Nanobody variants against the flagellar protein FliT

The helical surface of FliT, a flagellar protein from Oxalobacteraceae, mixes charged side chains with nonpolar ones. A binder has to cover the greasy patches without stripping water from neighbouring charges and leaving them unpaired. Here a 119-residue nanobody was varied against that surface, with each step compared with the baseline, the best design up to that point. All structures and effects on binding came from computation, and none was measured.

Target sequence: MTSSDVIALYEHIAGLSSQMLAAARANDWASLSMLEQECAEHSRAVESNPLPPLSGADRMRKIALITQILATDRQITEITEPWMARLAEINQRTAAPQELAAH

Starting nanobody: EVQLVESGGGVVQPGGSLRLSCAASGFLLSAYQMSWVRQAPGKGPEWVSRILAFTGTTYYADSVKGRFTISRDNSKNTLYLQMNSLRPEDTALYYCARWDLFGRIEESSSQGTLVTVSS

Residues are numbered sequentially along each chain, without an antibody numbering scheme.

The first step was A53R, in the binder's CDR2 loop, where alanine made only a backbone hydrogen bond to target Glu36. Introducing it raised the predicted affinity, and the variant became the baseline. Arginine kept that bond and added salt bridges to target Glu36 and Asp73 and a hydrogen bond to Thr77. Its long, positive side chain probably suited the space between the two acids.

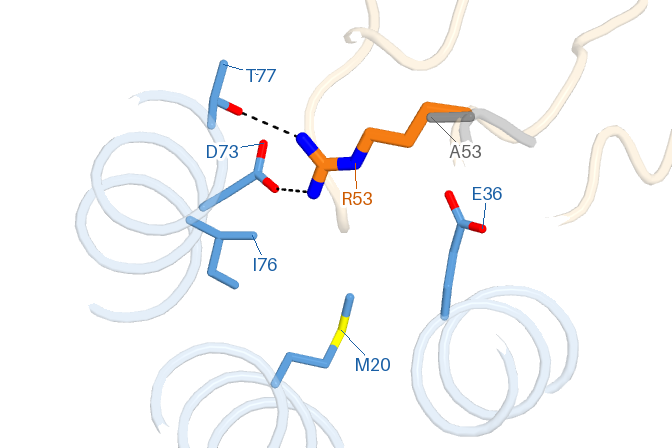
A53R beside target Glu36, Asp73 and Thr77, with the old side chain in gray, the new one in orange and target residues in blue. Dashes in these pictures mark polar contacts in a single prediction; only those that persist from model to model count as bonds in the text.

Step two, R53L, exchanged that arginine and its links to target Glu36, Asp73 and Thr77 for leucine. In modelled binding, the variant was impaired, and arginine stayed. No reliable bound structure emerged, but leucine can form neither salt bridges nor side-chain hydrogen bonds, which may explain the loss.

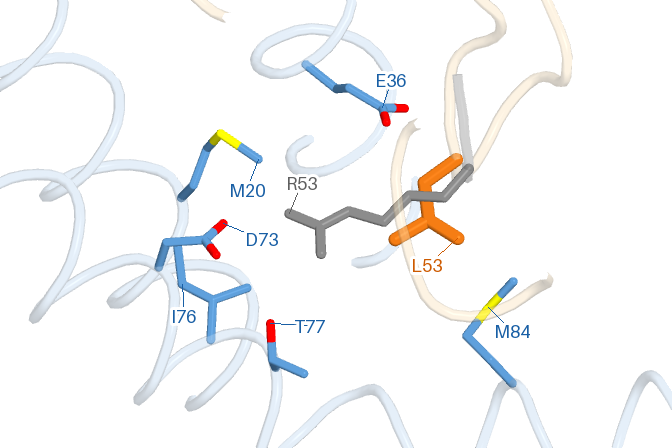
R53L near target Glu36, Asp73 and Thr77.

Step three, D100W, changed a CDR3 aspartate that rested against target Leu70. The variant was predicted to bind about as well as the baseline and was not kept. Tryptophan spread across target Leu70, Asp73 and Arg74, but covering more surface apparently brought no net benefit.

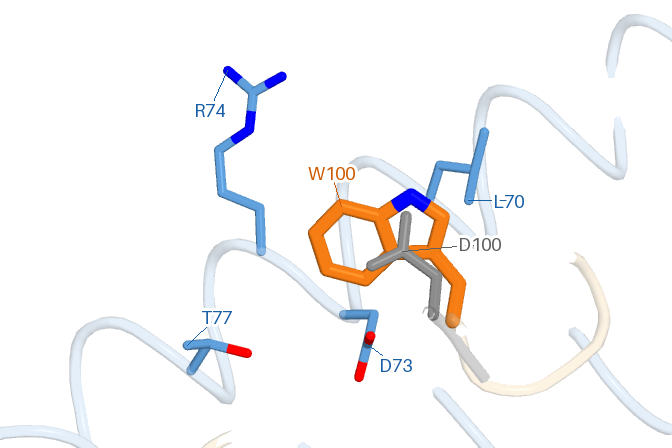
D100W with target Leu70, Asp73 and Arg74.

In step four, L52S replaced a CDR2 leucine lying against target Glu36 and Ala40. The computed outcome was a large loss of binding, so leucine remained. The variant could not be placed on the target with confidence. Serine was probably too small and polar to supply the same packing.

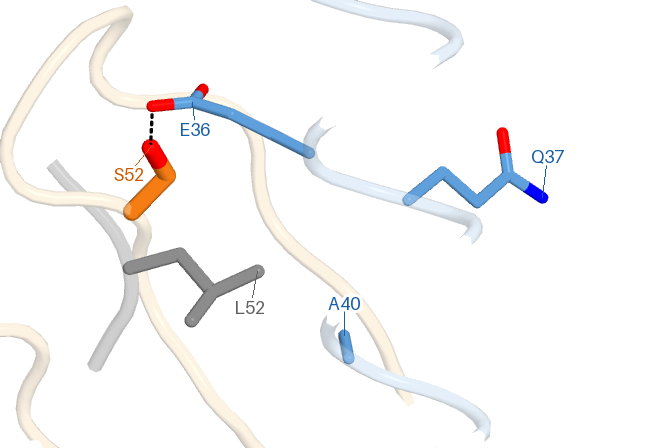
L52S with target Glu36, Gln37 and Ala40.

Step five, D100E, lengthened the binder's acid next to target Leu70 by one carbon. With this swap, binding was expected to stay about the same, and the baseline stood. Glutamate found no consistent partner, and binder Tyr32 lost its hydrogen bond to target Glu81, suggesting that neither lost contact was essential.

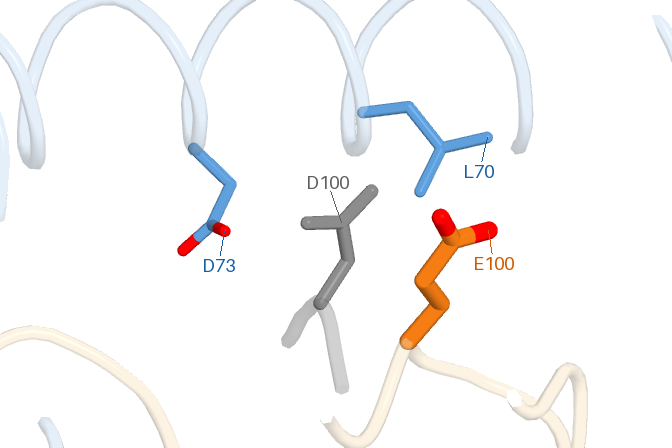
D100E near target Leu70 and Asp73.

Step six, R53L/Y59E, replaced both the arginine bridging target Glu36 and Asp73 and a tyrosine that lay on target Ala40 and Arg44. The variant was predicted to bind far less tightly than the baseline and was dropped. It gave no dependable pose. The loss exceeded that of R53L alone, so Y59E probably added a cost, perhaps by trading aromatic packing for another acid near an acid-rich helix.

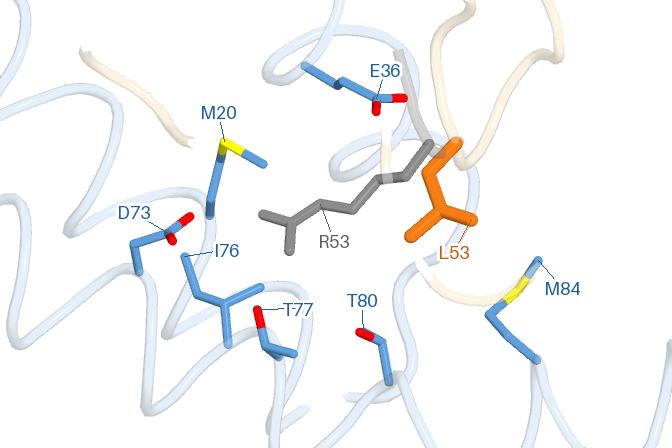
The R53L swap of R53L/Y59E, with target Glu36, Asp73 and Thr77.

Step seven was F54K. This CDR2 phenylalanine nestled among target Met20, Trp29, Leu32, Ser33, Glu36 and Thr80, with a backbone hydrogen bond to Glu36. Introducing lysine sharply lowered the predicted affinity, and the swap was rejected. The bound arrangement was uncertain, but a flexible, charged side chain would plausibly be a poor substitute for a ring in this largely nonpolar pocket.

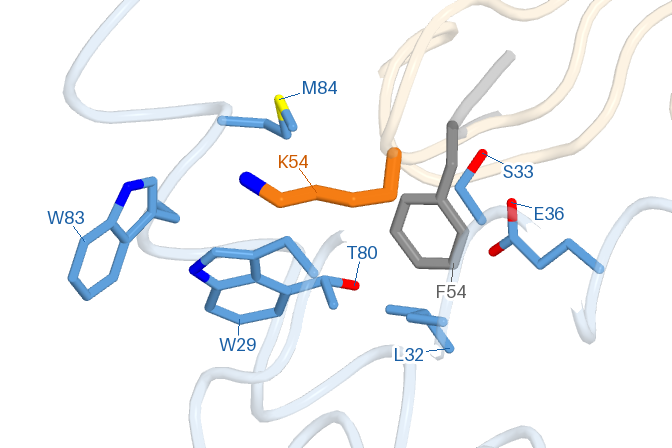
F54K among target Trp29, Leu32, Glu36 and Thr80.

Step eight, L52N, returned to the binder leucine on target Glu36 and Ala40. Modelled binding was severely impaired, leaving the baseline as it was. Again no trustworthy pose resulted. Asparagine is close to leucine in size, so nonpolar character seemed to matter as well as bulk.

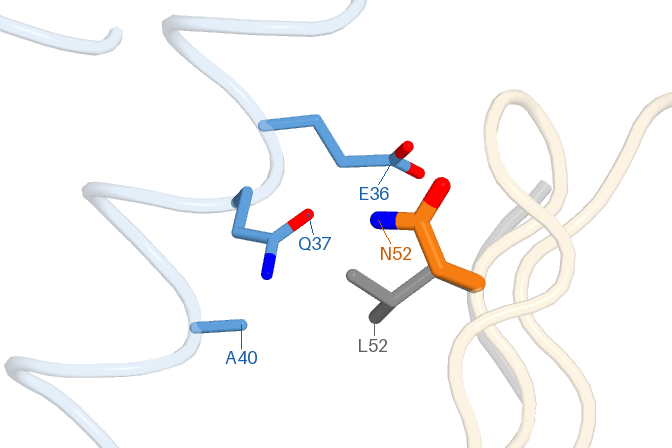
L52N laid onto the earlier design's pose, with target Glu36, Gln37 and Ala40.

Step nine, D100T, removed the binder's charge beside target Leu70. The variant was essentially no different from the baseline in predicted binding and was set aside. Threonine still touched Leu70, while a few contacts shifted elsewhere. The negative charge appeared dispensable.

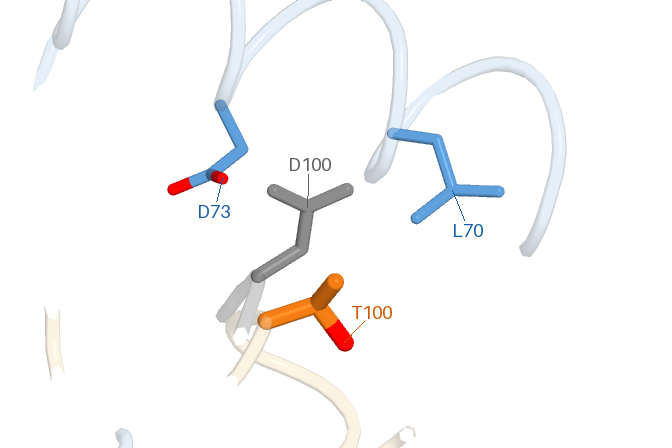
D100T near target Leu70 and Asp73.

Step ten, D100I, put a fully nonpolar residue in place of the same aspartate on target Leu70. The computed outcome was no real change in binding, and aspartate was retained. Isoleucine also leaned on Leu70. Together with the tryptophan, glutamate and threonine results, this suggested that the side chain here contributed little.

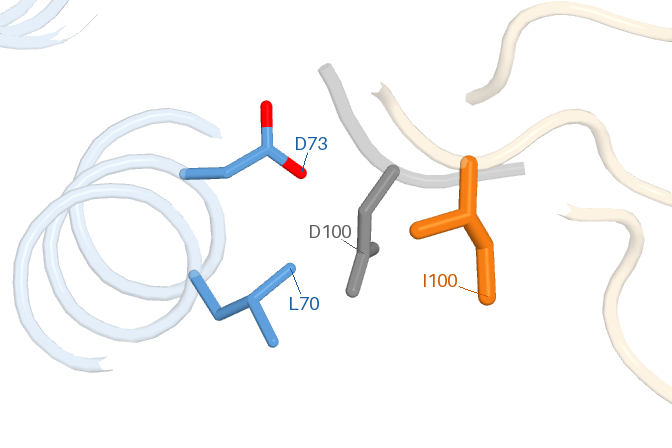
D100I near target Leu70 and Asp73.

Step eleven was L28T/T55S. Binder Leu28, in CDR1, touched target Met84 and Ala85, while binder Thr55 touched target Ser33 and made a backbone hydrogen bond to Glu36. With both swaps introduced, binding was predicted to improve, and the pair joined A53R in the baseline. Both positions kept their contacts. Binder Thr28 added packing and a backbone hydrogen bond to target Glu81, and binder Ser55 and Thr57 both reached target Gln37. Binder Tyr59 also gained a hydrogen bond to target Glu41. Smaller side chains may have let the loops settle closer, though neither swap was tested alone.

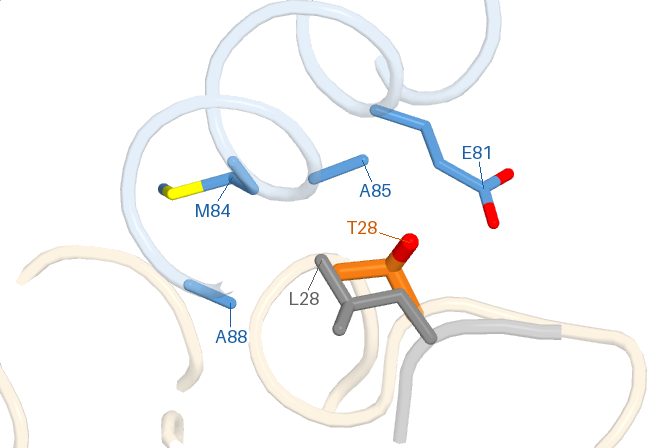
The L28T swap of L28T/T55S, with target Glu81, Met84 and Ala85.

Step twelve, T28N, altered the new threonine on target Glu81, Met84 and Ala85. The variant was expected to bind less tightly than the baseline, so threonine stayed. Asparagine only grazed Glu81, and binder Ala31 and Tyr32 lost packing on the same stretch of the target. New polar contacts from binder Arg50 evidently did not compensate. The amide may have lacked the nonpolar surface that both leucine and threonine offered to Met84 and Ala85.

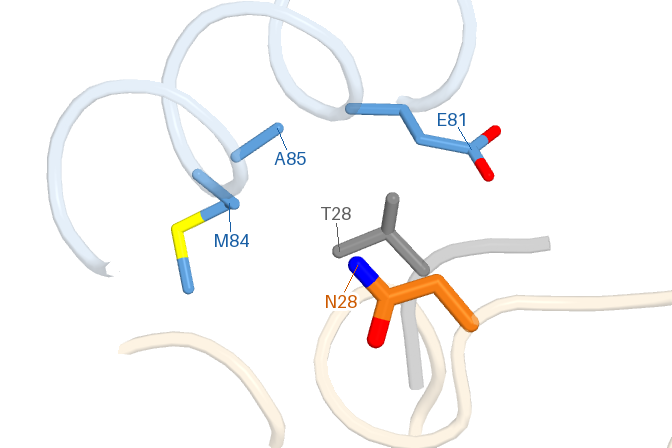
T28N with target Glu81, Met84 and Ala85.

Step thirteen applied F54K to the updated baseline, where the phenylalanine touched target Ile76 and Met84 as well as its earlier partners. Introducing lysine greatly reduced the computed affinity, and phenylalanine was kept. Once more the complex could not be modelled reliably, consistent with a pocket that favors a nonpolar ring over a charge.

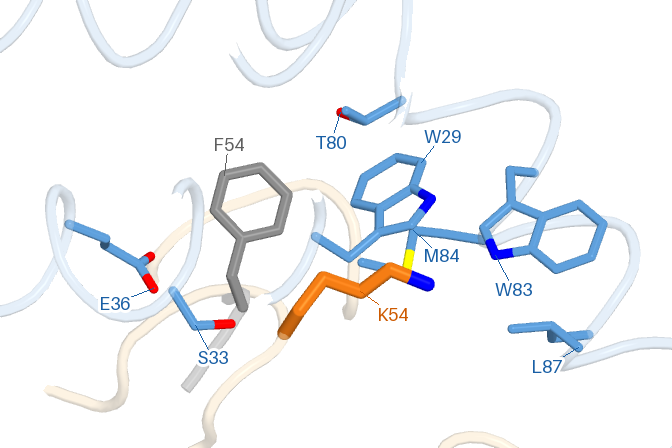
F54K laid onto the earlier design's pose, with target Trp29, Glu36, Thr80 and Met84.

Step fourteen, S30G, removed a CDR1 side chain that only brushed target Met84. Predicted binding was practically unchanged, and the swap was not carried forward. Glycine was just as marginal a contact, although binder Ser55 gained a hydrogen bond to target Glu36. The position probably lay too near the edge of the interface to matter much.

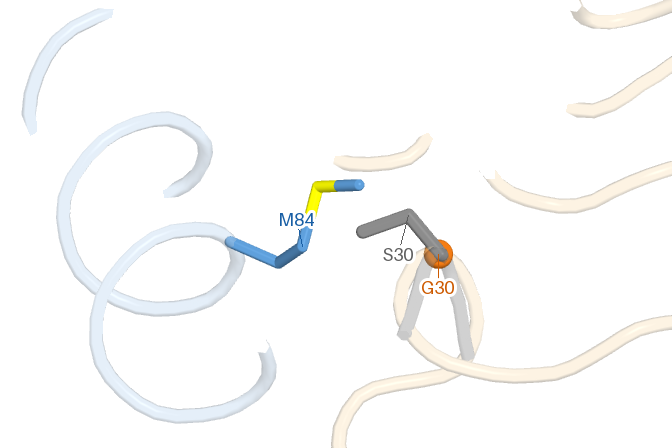
S30G beside target Met84.

Step fifteen, L52R, replaced the leucine that now covered target Glu36, Gln37 and Ala40. The variant was predicted to be a much weaker binder than the baseline and was discarded. Arginine still met Glu36 and Ala40, but both it and binder Thr57 lost touch with Gln37, and binder Tyr59 lost its hydrogen bond to target Glu41. As with serine and asparagine, a polar residue seemed unable to reproduce leucine's fit, even with a charge opposite to that of Glu36.

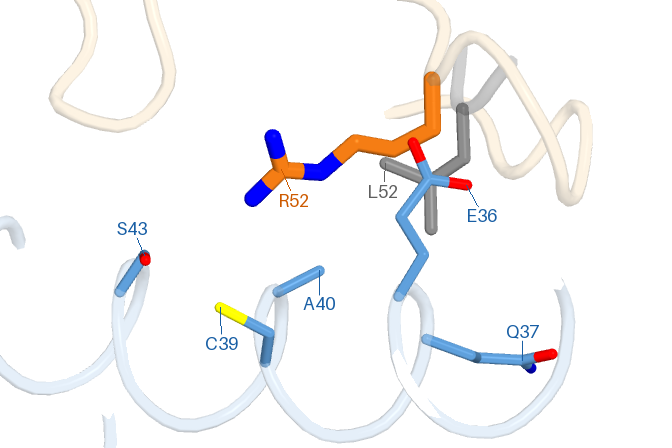
L52R with target Glu36, Gln37 and Ala40.

Step sixteen, W99N, changed a CDR3 tryptophan that made only glancing contact with target Glu47. The outcome was a predicted gain in binding, and the variant became the baseline. Asparagine had no lasting target contact. Binder Ser55 gained a hydrogen bond to target Glu36, while binder Leu101 lost contacts with target Met20 and Ser43. These changes did not clearly explain the gain.

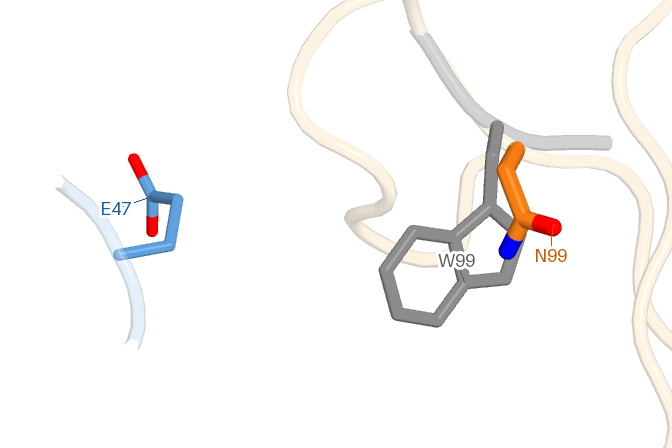
W99N near target Glu47.

The best design overall carried L28T/A53R/T55S/W99N. It was predicted to bind far better than the starting nanobody, with a confidently modelled interface.

Final nanobody: EVQLVESGGGVVQPGGSLRLSCAASGFTLSAYQMSWVRQAPGKGPEWVSRILRFSGTTYYADSVKGRFTISRDNSKNTLYLQMNSLRPEDTALYYCARNDLFGRIEESSSQGTLVTVSS

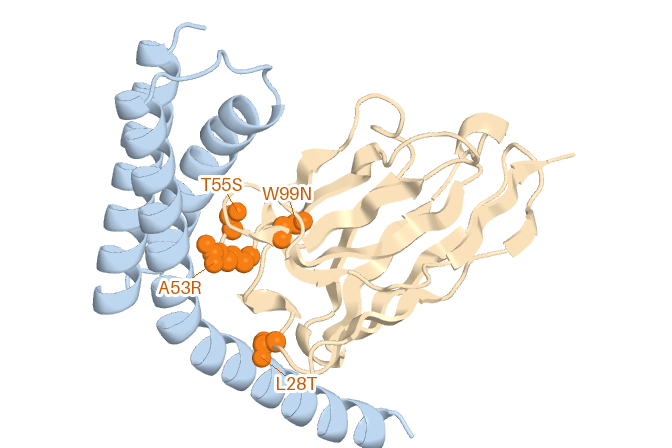
The final complex, with the target in pale blue, the binder in pale orange and the side chains that differ from the start as orange spheres.

The predictions favored a binder anchored by CDR2 around target Glu36. That meant leucine at position 52 against target Gln37 and Ala40, arginine at 53 bridging target Glu36 and Asp73, and phenylalanine at 54 in the pocket lined by target Met20, Trp29, Leu32 and Ile76. Small hydroxyl residues at binder positions 28 and 55 were favored as a pair, as was asparagine over tryptophan at 99. Binder Leu101 and Phe102 covered another patch around target Ile69 but were never varied, while the swaps at binder positions 30 and 100 made little difference. The predictions argued against polar or charged residues at 52, leucine at 53, lysine at 54, asparagine at 28 and, less directly, glutamate at 59.